Mutating an antibody Fv against a Kurthia SLAP domain-containing protein

The starting design is an antibody Fv that sits against a helical stretch and neighbouring strands of its target, a SLAP domain-containing protein from Kurthia. All structures and outcomes here come from computation, not from measurement. Residues are numbered sequentially along each chain, without an antibody numbering scheme.

Target: MQLQYEKSWDKALASVDRTRIEQLFLHAKKSENFTAIREAVNHQETLLISVLIHNHSEKTLVFDQTSLDYELDGQHIATALFTLPQLKIPPHTSMPWTFLFPKGSYVRCDSYAGGTLSWTNVHQIK

Starting design: VH: QVQLKESGPGLVAPSQSLSITCTVSGFSLRIGGINWVRQPPGKGLEWLGMITIFEFENYNSALKSRLSISKDNSKSQVFLKMNSLHTDDTARYYCARHLNDGLEYWGQGTTLTVSS VL: DIQMTQSPASLSASVGETVTITCRASGNIGNYLAWYQQKQGKSPQLLVYYATNLADGVPSRFSGSGSGTQYSLKINSLQPEDFGSYYCQHNYTTPYTFGGGTKLEIK

Co-folded model of the target and the binder:
């Protein structure tokens, strides 16, 4: 299992954030598809869910009309479709990403920490 | 070739709002690590805030209630908005890109004057 | 918030001299410190990042040093193009505060 960054992230990522992601990666459970990094709502009222994505498979993982669901305390918070052509996760590789849920697409809460992200229809290519 | 360019209104009355645009070119269609910095005439640099590669926003603690930063990746633009302007907000405003733990690329800056 | 105390506020020196500018942080910043040069009427330019690393194109007569809360920028053998203002900035935790600046003038 190795840690990689999408091309545009590698130089733009501050070293303190890189160190934190490295620690999350070292302690991540191999059975999980996601490890939480950060959650927030921005000034455009977009919900930001930042995670470390784990590809445990032998194939490259891609997001093409892939459904992501965010739950918090047993409550459905958001569901959206993602097509991310720049994000290709090699076999046995983890990569950080921020998923955006637009205004009106999620249930309003005081805090979004501690939720669980899950996917359906994620694709694998050689 | 990386380039950043600020554009803004130049002159604004007190109590009004400011909107400055940073237009970027020469790097990824994704805009990350953009910081806003201002410099009052004859004074030092003051960090205002940033939008990270994670798309999260961080602000100067003293100015947080008056500031917002947003972006539009399709236009390669980052926006700084500041409400309730005072004459003390008169300064040159810069956008700058964070790389390798420093502000490596800077725009030329745009001057804002807050005056009646 | 971490504050940066930069000294001296102004400095006069001759071409060929060696000068040192210092910054003190109010808390440990783990070498997450940058130095910038700003010439009159121009945008700042990055000189040093992560306390000791020279940015691309910066002459080797510039050097950064320090750790913890104490940091310095040294300029050996001053050249005419080195006169201007210098700023430190930490980027350990937000807000990323700047030092007050040092104006370096020709004697």
């Amino acid at each position: 299992m190795q840690l990689q960054y999408e091309k545009s992230w590698d130089k733009a990522l501050a070293s303190v954030d890189r160190t934190r992601i490295e620690q999350l990666f070292l302690h991540a459970k191999k059975s999980e598809n996601f490890t939480a990094i950060r959650e927030a709502v921005n000034h455009q009222e977009t919900l930001l869910i930042s995670v470390l994505i784990h590809n445990h498979s032998e194939k490259t993982l891609v997001f093409d009309q892939t459904s992501l669901d965010y739950e918090l305390d047993g409550q459905h918070i958001a569901t959206a479709l993602f097509t991310l052509p720049q994000l290709k996760i090699p076999p046995h590789t983890s990569m950080p990403w921020t998923f955006l849920f637009p205004k009106g697409s999620y249930v309003r809460c005081d805090s979004y920490a501690g939720g669980t992200l899950s996917w359906t229809n994620v694709h694998q290519i050689k | 070739q990386v380039q950043l360019k600020e554009s803004g209104p130049g002159l604004v009355a007190p109590s009004q709002s400011l909107s400055i645009t940073c237009t970027v070119s020469g790097f990824s269609l994704r805009i990350g690590g953009i910081n806003w910095v201002r410099q009052p005439p004859g004074k030092g640099l003051e960090w205002l805030g940033m939008i990270t590669i994670f798309e999260f926003e961080n602000y100067n603690s003293a100015l947080k209630s008056r500031l917002s930063i947003s972006k539009d990746n399709s236009k390669s633009q980052v926006f700084l908005k500041m409400n309730s302007l005072h004459t003390d907000d008169t300064a040159r405003y810069y956008c700058a890109r964070h790389l390798n733990d420093g502000l490596e690329y800077w725009g030329q800056g745009t001057t804002l004057t807050v005056s009646s | 918030d971490i504050q940066m105390t930069q000294s001296p506020a102004s400095l006069s020196a001759s071409v060929g001299e060696t000068v040192t500018i210092t910054c003190r942080a109010s808390g440990n910043i783990g070498n997450y410190l940058a130095w910038y040069q700003q010439k009159q009427g121009k945008s700042p330019q990055l000189l040093v990042y992560y306390a000791t690393n020279l940015a691309d194109g910066v002459p080797s007569r510039f050097s950064g040093s320090g750790s913890g809360t104490q940091y310095s920028l040294k300029i050996n053998s001053l050249q005419p193009e080195d006169f201007g203002s210098y700023y430190c900035q930490h980027n350990y935790t937000t807000p990323y505060t700047f030092g007050g600046g040092t104006k370096l003038e020709i004697k």

CDR-H2 supplies much of the interface. Heavy F54 lies among target W9, L13, D17, I21, I37 and S50, while heavy I53, E55 and F56 meet target W9, L48 and R38, respectively. In CDR-H3, heavy H98, L99 and N100 run along target K11, A12 and A14, and light Y32 rests on target S15. Each mutant is compared with the parent sequence, meaning the best design up to that point.

Heavy G33N gives a better predicted binder and becomes the parent sequence. The CDR-H1 glycine has no steady contact, and the asparagine only grazes target A12 and A14. It may fill a small gap or steady the loop, but such faint contacts leave the reason open.

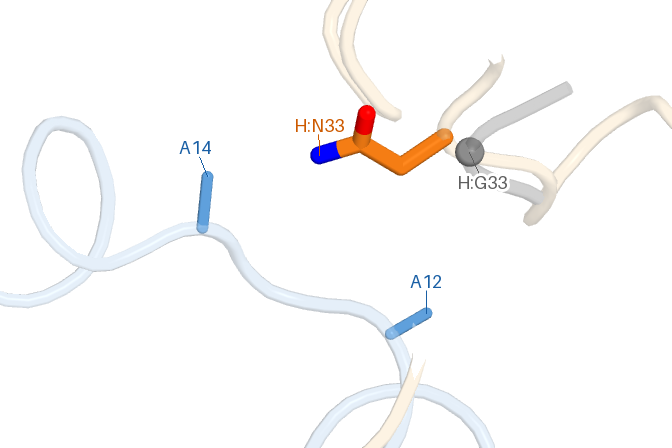
Heavy G33N beside target A12 and A14, with the old side chain gray, the new one orange and target residues blue. In every panel, a dashed line is a polar contact in that particular model; some don't hold up in repeat predictions, and the text doesn't count them.

Heavy E55T + H98F is predicted to impair binding and is dropped. Heavy E55 makes a backbone hydrogen bond to target R38 and lies against target L48, whereas the shorter threonine loses the bond and scarcely reaches the leucine. Both rings at heavy 98 rest on target A14. Contacts with target H43 and S15 also disappear, so the cost may be spread out.

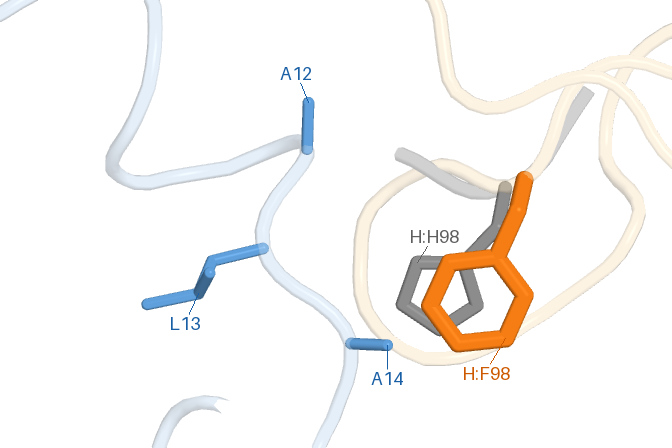
Heavy H98F with target A12, L13 and A14.

Heavy E55S + D101V comes out far behind in the prediction. In the parent sequence, heavy E55 engages target R38 and L48, and heavy D101 in CDR-H3 brushes target L13. The mutant cannot be placed reliably on the target, so there are no new contacts to interpret.

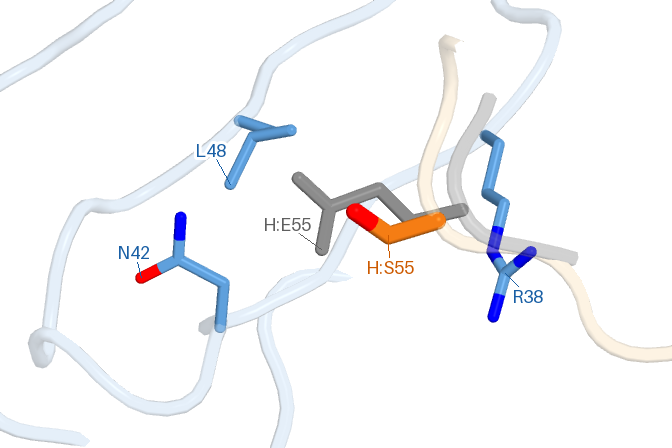
Heavy E55S, laid onto the parent's pose, with target R38, N42 and L48.

Heavy H98W + N100D is a much poorer predicted binder. The tryptophan keeps the contact with target A14 and adds a hydrogen bond to the backbone of target L13, while the aspartate preserves the backbone pairing with target K11. Light Y92 loses its backbone bond to target S15, but the contacts hardly explain so large a drop.

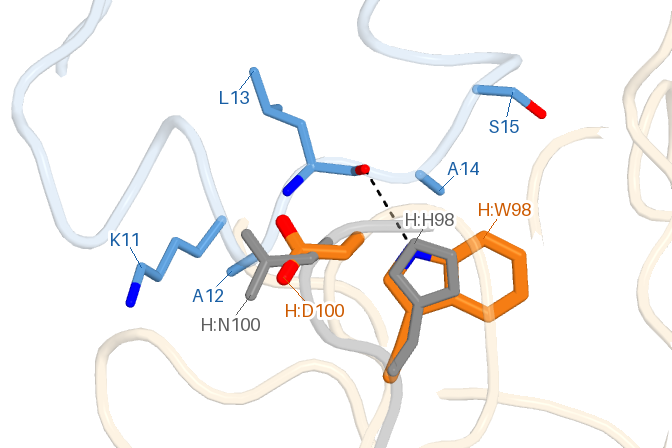
Heavy H98W + N100D along target K11 to S15.

Heavy F54L + light Y96L is predicted to be tolerated, with no clear change, and the parent sequence stays. Heavy L54 retains target W9 and D17 from the ring's broader set of neighbours, and light L96 gives up the tyrosine's hydrogen bond to target S15. Neither the ring nor that bond appears essential.

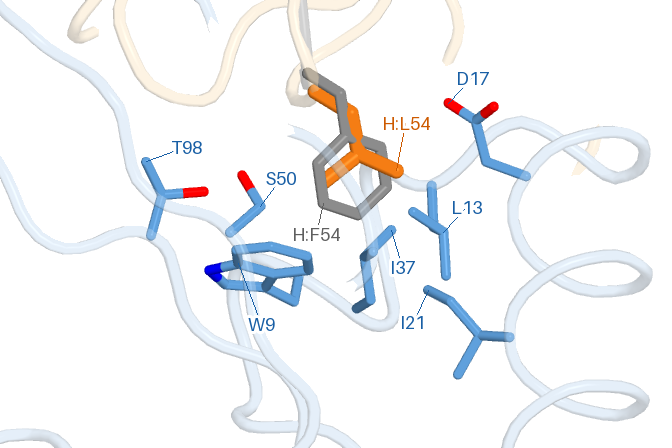
Heavy F54L among target W9, L13, D17, I21 and I37.

Heavy R30Y + light Y92G is predicted to improve binding, and both mutations are kept. In CDR-H1, the arginine touches target L100; the tyrosine lies against both target L48 and L100 and hydrogen bonds to target N42. A ring tipped with a hydroxyl plausibly suits this nonpolar strand surface with its polar edge. Light G92 keeps the backbone bond to target S15, which needs no side chain, and the heavy framework gains contacts with target H43 and Q44. Each mutation's share is unknown.

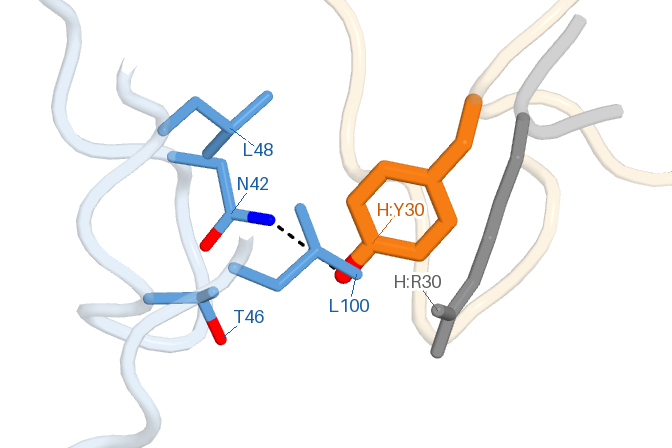
Heavy R30Y with target N42, T46, L48 and L100.

Heavy T52N + L99K comes out behind in the prediction. The asparagine reproduces the threonine's hydrogen bond and packing with target D17. The lysine loses the leucine's contact with target A12 and brings a positive charge close to target K11. Repulsion is a likely contributor, alongside contacts lost elsewhere with target A14, Q44 and L48.

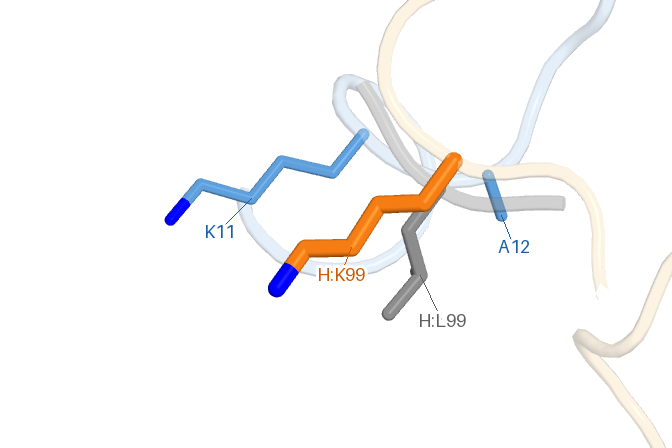
Heavy L99K beside target K11 and A12.

Heavy Y30K + L99T is predicted to be damaging. The lysine still reaches target L100 but not N42 or L48, and the threonine only skims target K11, where leucine covers K11 and A12. Reduced packing at both sites probably outweighs a regained backbone bond between heavy E55 and target R38.

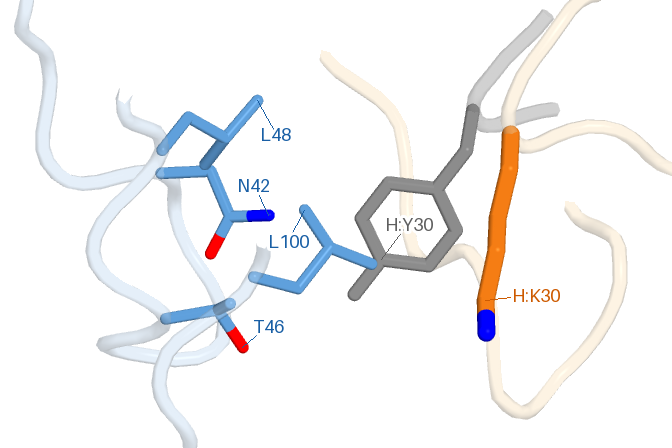
Heavy Y30K with target N42, T46, L48 and L100.

Heavy G32S + N58Y comes out ahead in the prediction and is carried forward. Heavy N58 in CDR-H2 hardly reaches target V16, but the longer tyrosine lies against it and hydrogen bonds to target D17 and R20 on the helix. That is the most visible explanation. Heavy 32 has no steady contact in either form, though serine could help through loop shape, since neighbouring heavy I31 now meets target S8.

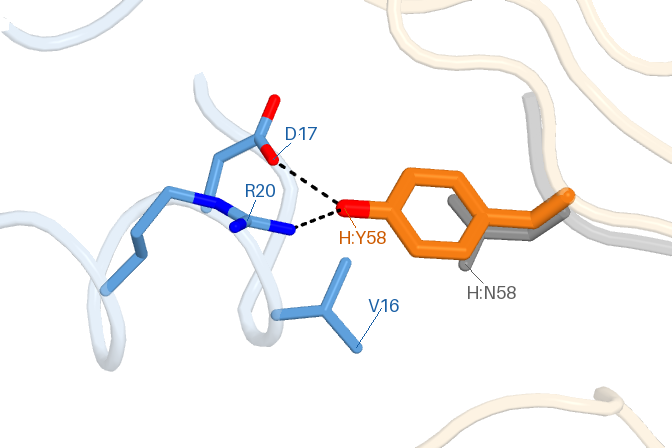
Heavy N58Y with target V16, D17 and R20.

Heavy I53F yields a poorer predicted binder. Either side chain contacts target W9, A12 and L13, but in the mutant heavy I31 loses its hold on target S8 and W9. The larger ring may crowd the adjacent loop without finding new partners of its own.

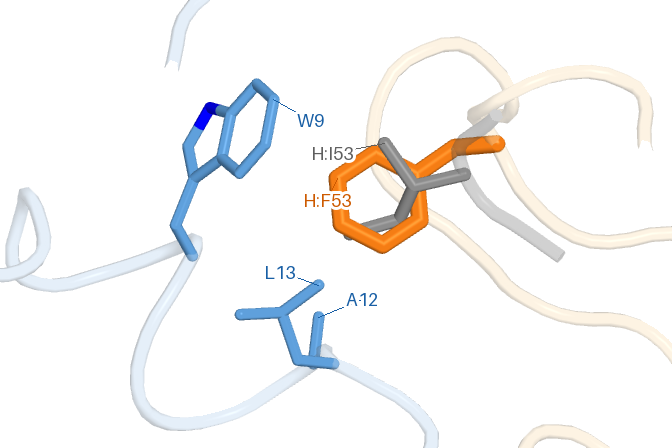
Heavy I53F with target W9, A12 and L13.

Heavy I53Y + F54V is predicted to impair binding severely. The tyrosine loses target L13, and the valine touches only target W9 and T98, leaving most of the pocket between helix and strands. The Fv shifts, and heavy Y30, I31 and M50 lose contacts while heavy N33 and F56 gain others. Enlarging one residue and shrinking the next seems to change how CDR-H2 seats.

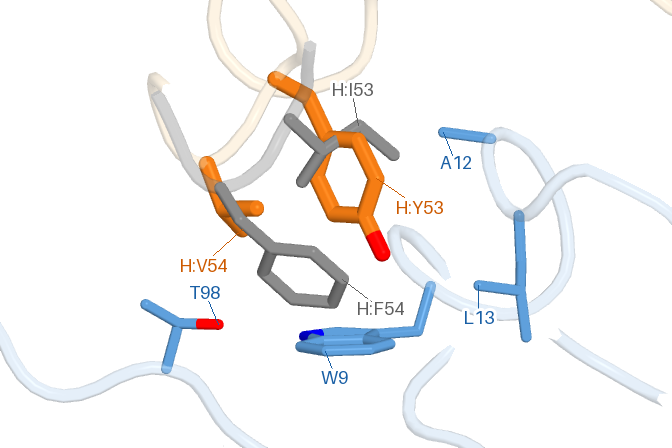
Heavy I53Y + F54V, with the old binder laid onto the new pose, near target W9, A12, L13 and T98.

Heavy F54W + N100S falls far behind in the prediction. Tryptophan keeps most of the phenylalanine's neighbours, reaches target P96 and hydrogen bonds to target T98, while serine maintains the backbone bond to target K11. However, heavy Y58 loses its bond to target D17, and heavy M50 leaves target A14. The bulky indole may fit only at its neighbours' expense.

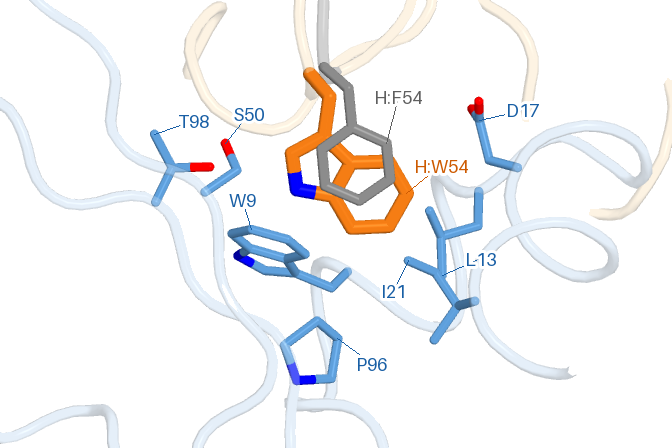
Heavy F54W among target W9, L13, D17, P96 and T98.

Heavy F54Y alone is a much poorer predicted binder. The contacts change little: the ring loses target R38, and heavy I31 loses target S8. Since only a hydroxyl is added, a reasonable inference is that this largely nonpolar pocket buries it without offering a hydrogen-bond partner.

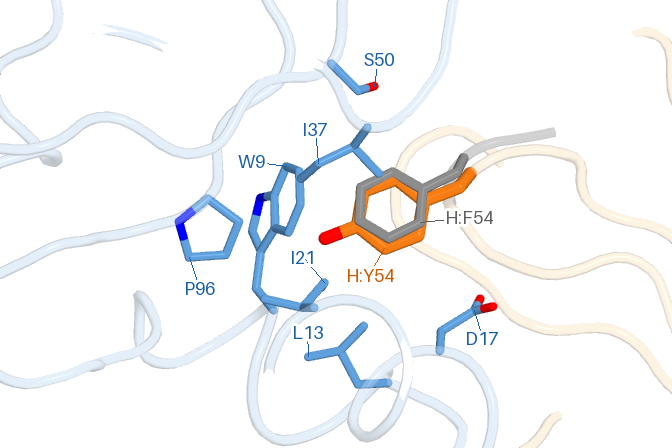
Heavy F54Y among target W9, L13, D17, I21 and I37.

Heavy N33M + F54Y is predicted to be very damaging. Methionine settles against target A14, which asparagine only grazes, but heavy M50 loses that same residue and heavy S74 parts from target Q44. The tyrosine has the same neighbours as in the single mutant and probably carries the same penalty.

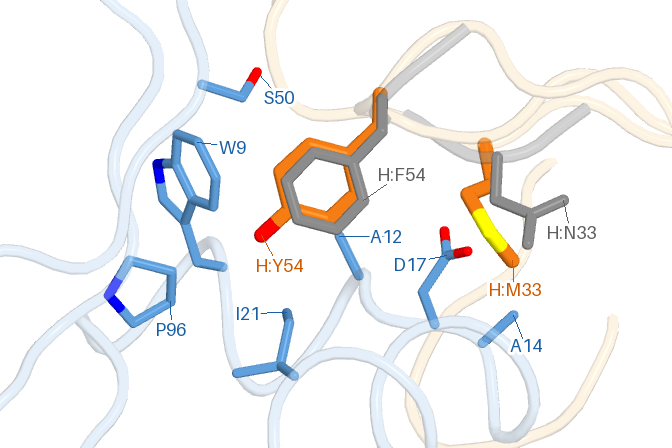
Heavy N33M + F54Y with target W9, A12, A14, D17 and I21.

With heavy I31W + N100D, predicted binding is greatly impaired. Tryptophan keeps the isoleucine's contact with target W9 but not S8. Aspartate adds a salt bridge to the existing backbone bond with target K11, while heavy M50 and H98 lose contacts with target A14 and L13, respectively. The charge pair does not rescue the mutant, and either mutation could be responsible.

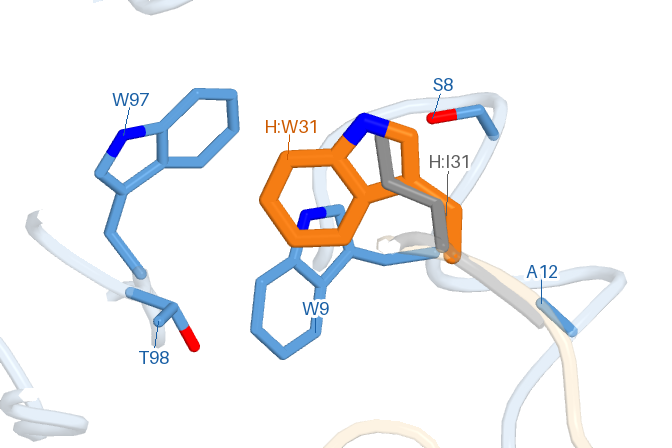
Heavy I31W with target S8, W9, A12, W97 and T98.

Heavy F54L + D101Y is predicted to be advantageous, and both mutations are kept. Leucine meets target W9, D17 and I37, covering less of the pocket than phenylalanine but remaining nonpolar. Heavy 101 trades glancing contacts with target L13 and S15 for one with target R18. Heavy E55 regains its backbone bond to target R38 and heavy L99 meets target A12, while heavy H98 loses target L13 and A14. Heavy F54L brings no gain in its earlier pairing, which hints at a role for the tyrosine, but the backgrounds differ and the contacts do not settle it.

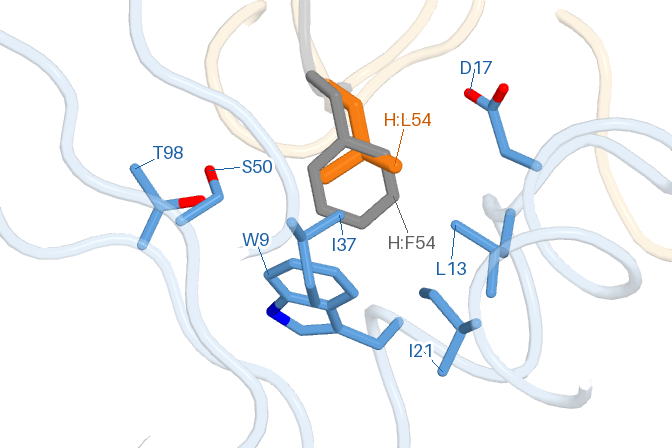
Heavy F54L with target W9, L13, D17, I37 and S50.

This last mutant is the best design overall, a far better predicted binder than the start, with a confidently modelled interface. It carries heavy R30Y + G32S + G33N + F54L + N58Y + D101Y and light Y92G.

Final design: VH: QVQLKESGPGLVAPSQSLSITCTVSGFSLYISNINWVRQPPGKGLEWLGMITILEFEYYNSALKSRLSISKDNSKSQVFLKMNSLHTDDTARYYCARHLNYGLEYWGQGTTLTVSS VL: DIQMTQSPASLSASVGETVTITCRASGNIGNYLAWYQQKQGKSPQLLVYYATNLADGVPSRFSGSGSGTQYSLKINSLQPEDFGSYYCQHNGTTPYTFGGGTKLEIK

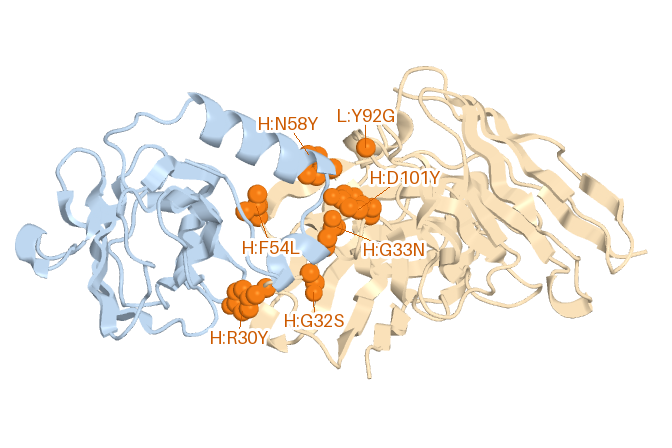
The final complex, with the target pale blue, the binder pale orange and side chains that differ from the start as orange spheres.

Against this target, the predictions favor an interface centred on CDR-H2, with moderately sized nonpolar side chains around target W9: isoleucine at heavy 31 and 53, and leucine or phenylalanine at heavy 54. On either side, tyrosines combine packing with hydrogen bonds, heavy 30 at target N42, L48 and L100, and heavy 58 at target V16, D17 and R20. Asparagine is preferred to glycine at heavy 33. The favored designs also keep heavy T52 at target D17, heavy E55 at target R38 and L48, and heavy L99 and N100 at target K11, with the light chain holding target S15.

The clearest things to avoid, by prediction, are tyrosine at heavy 54 and phenylalanine at heavy 53. Paired mutations argue less firmly against tryptophan or valine at heavy 54, larger rings at heavy 31 and 98, short side chains at heavy 55, replacement of heavy N100, and a positive charge beside target K11.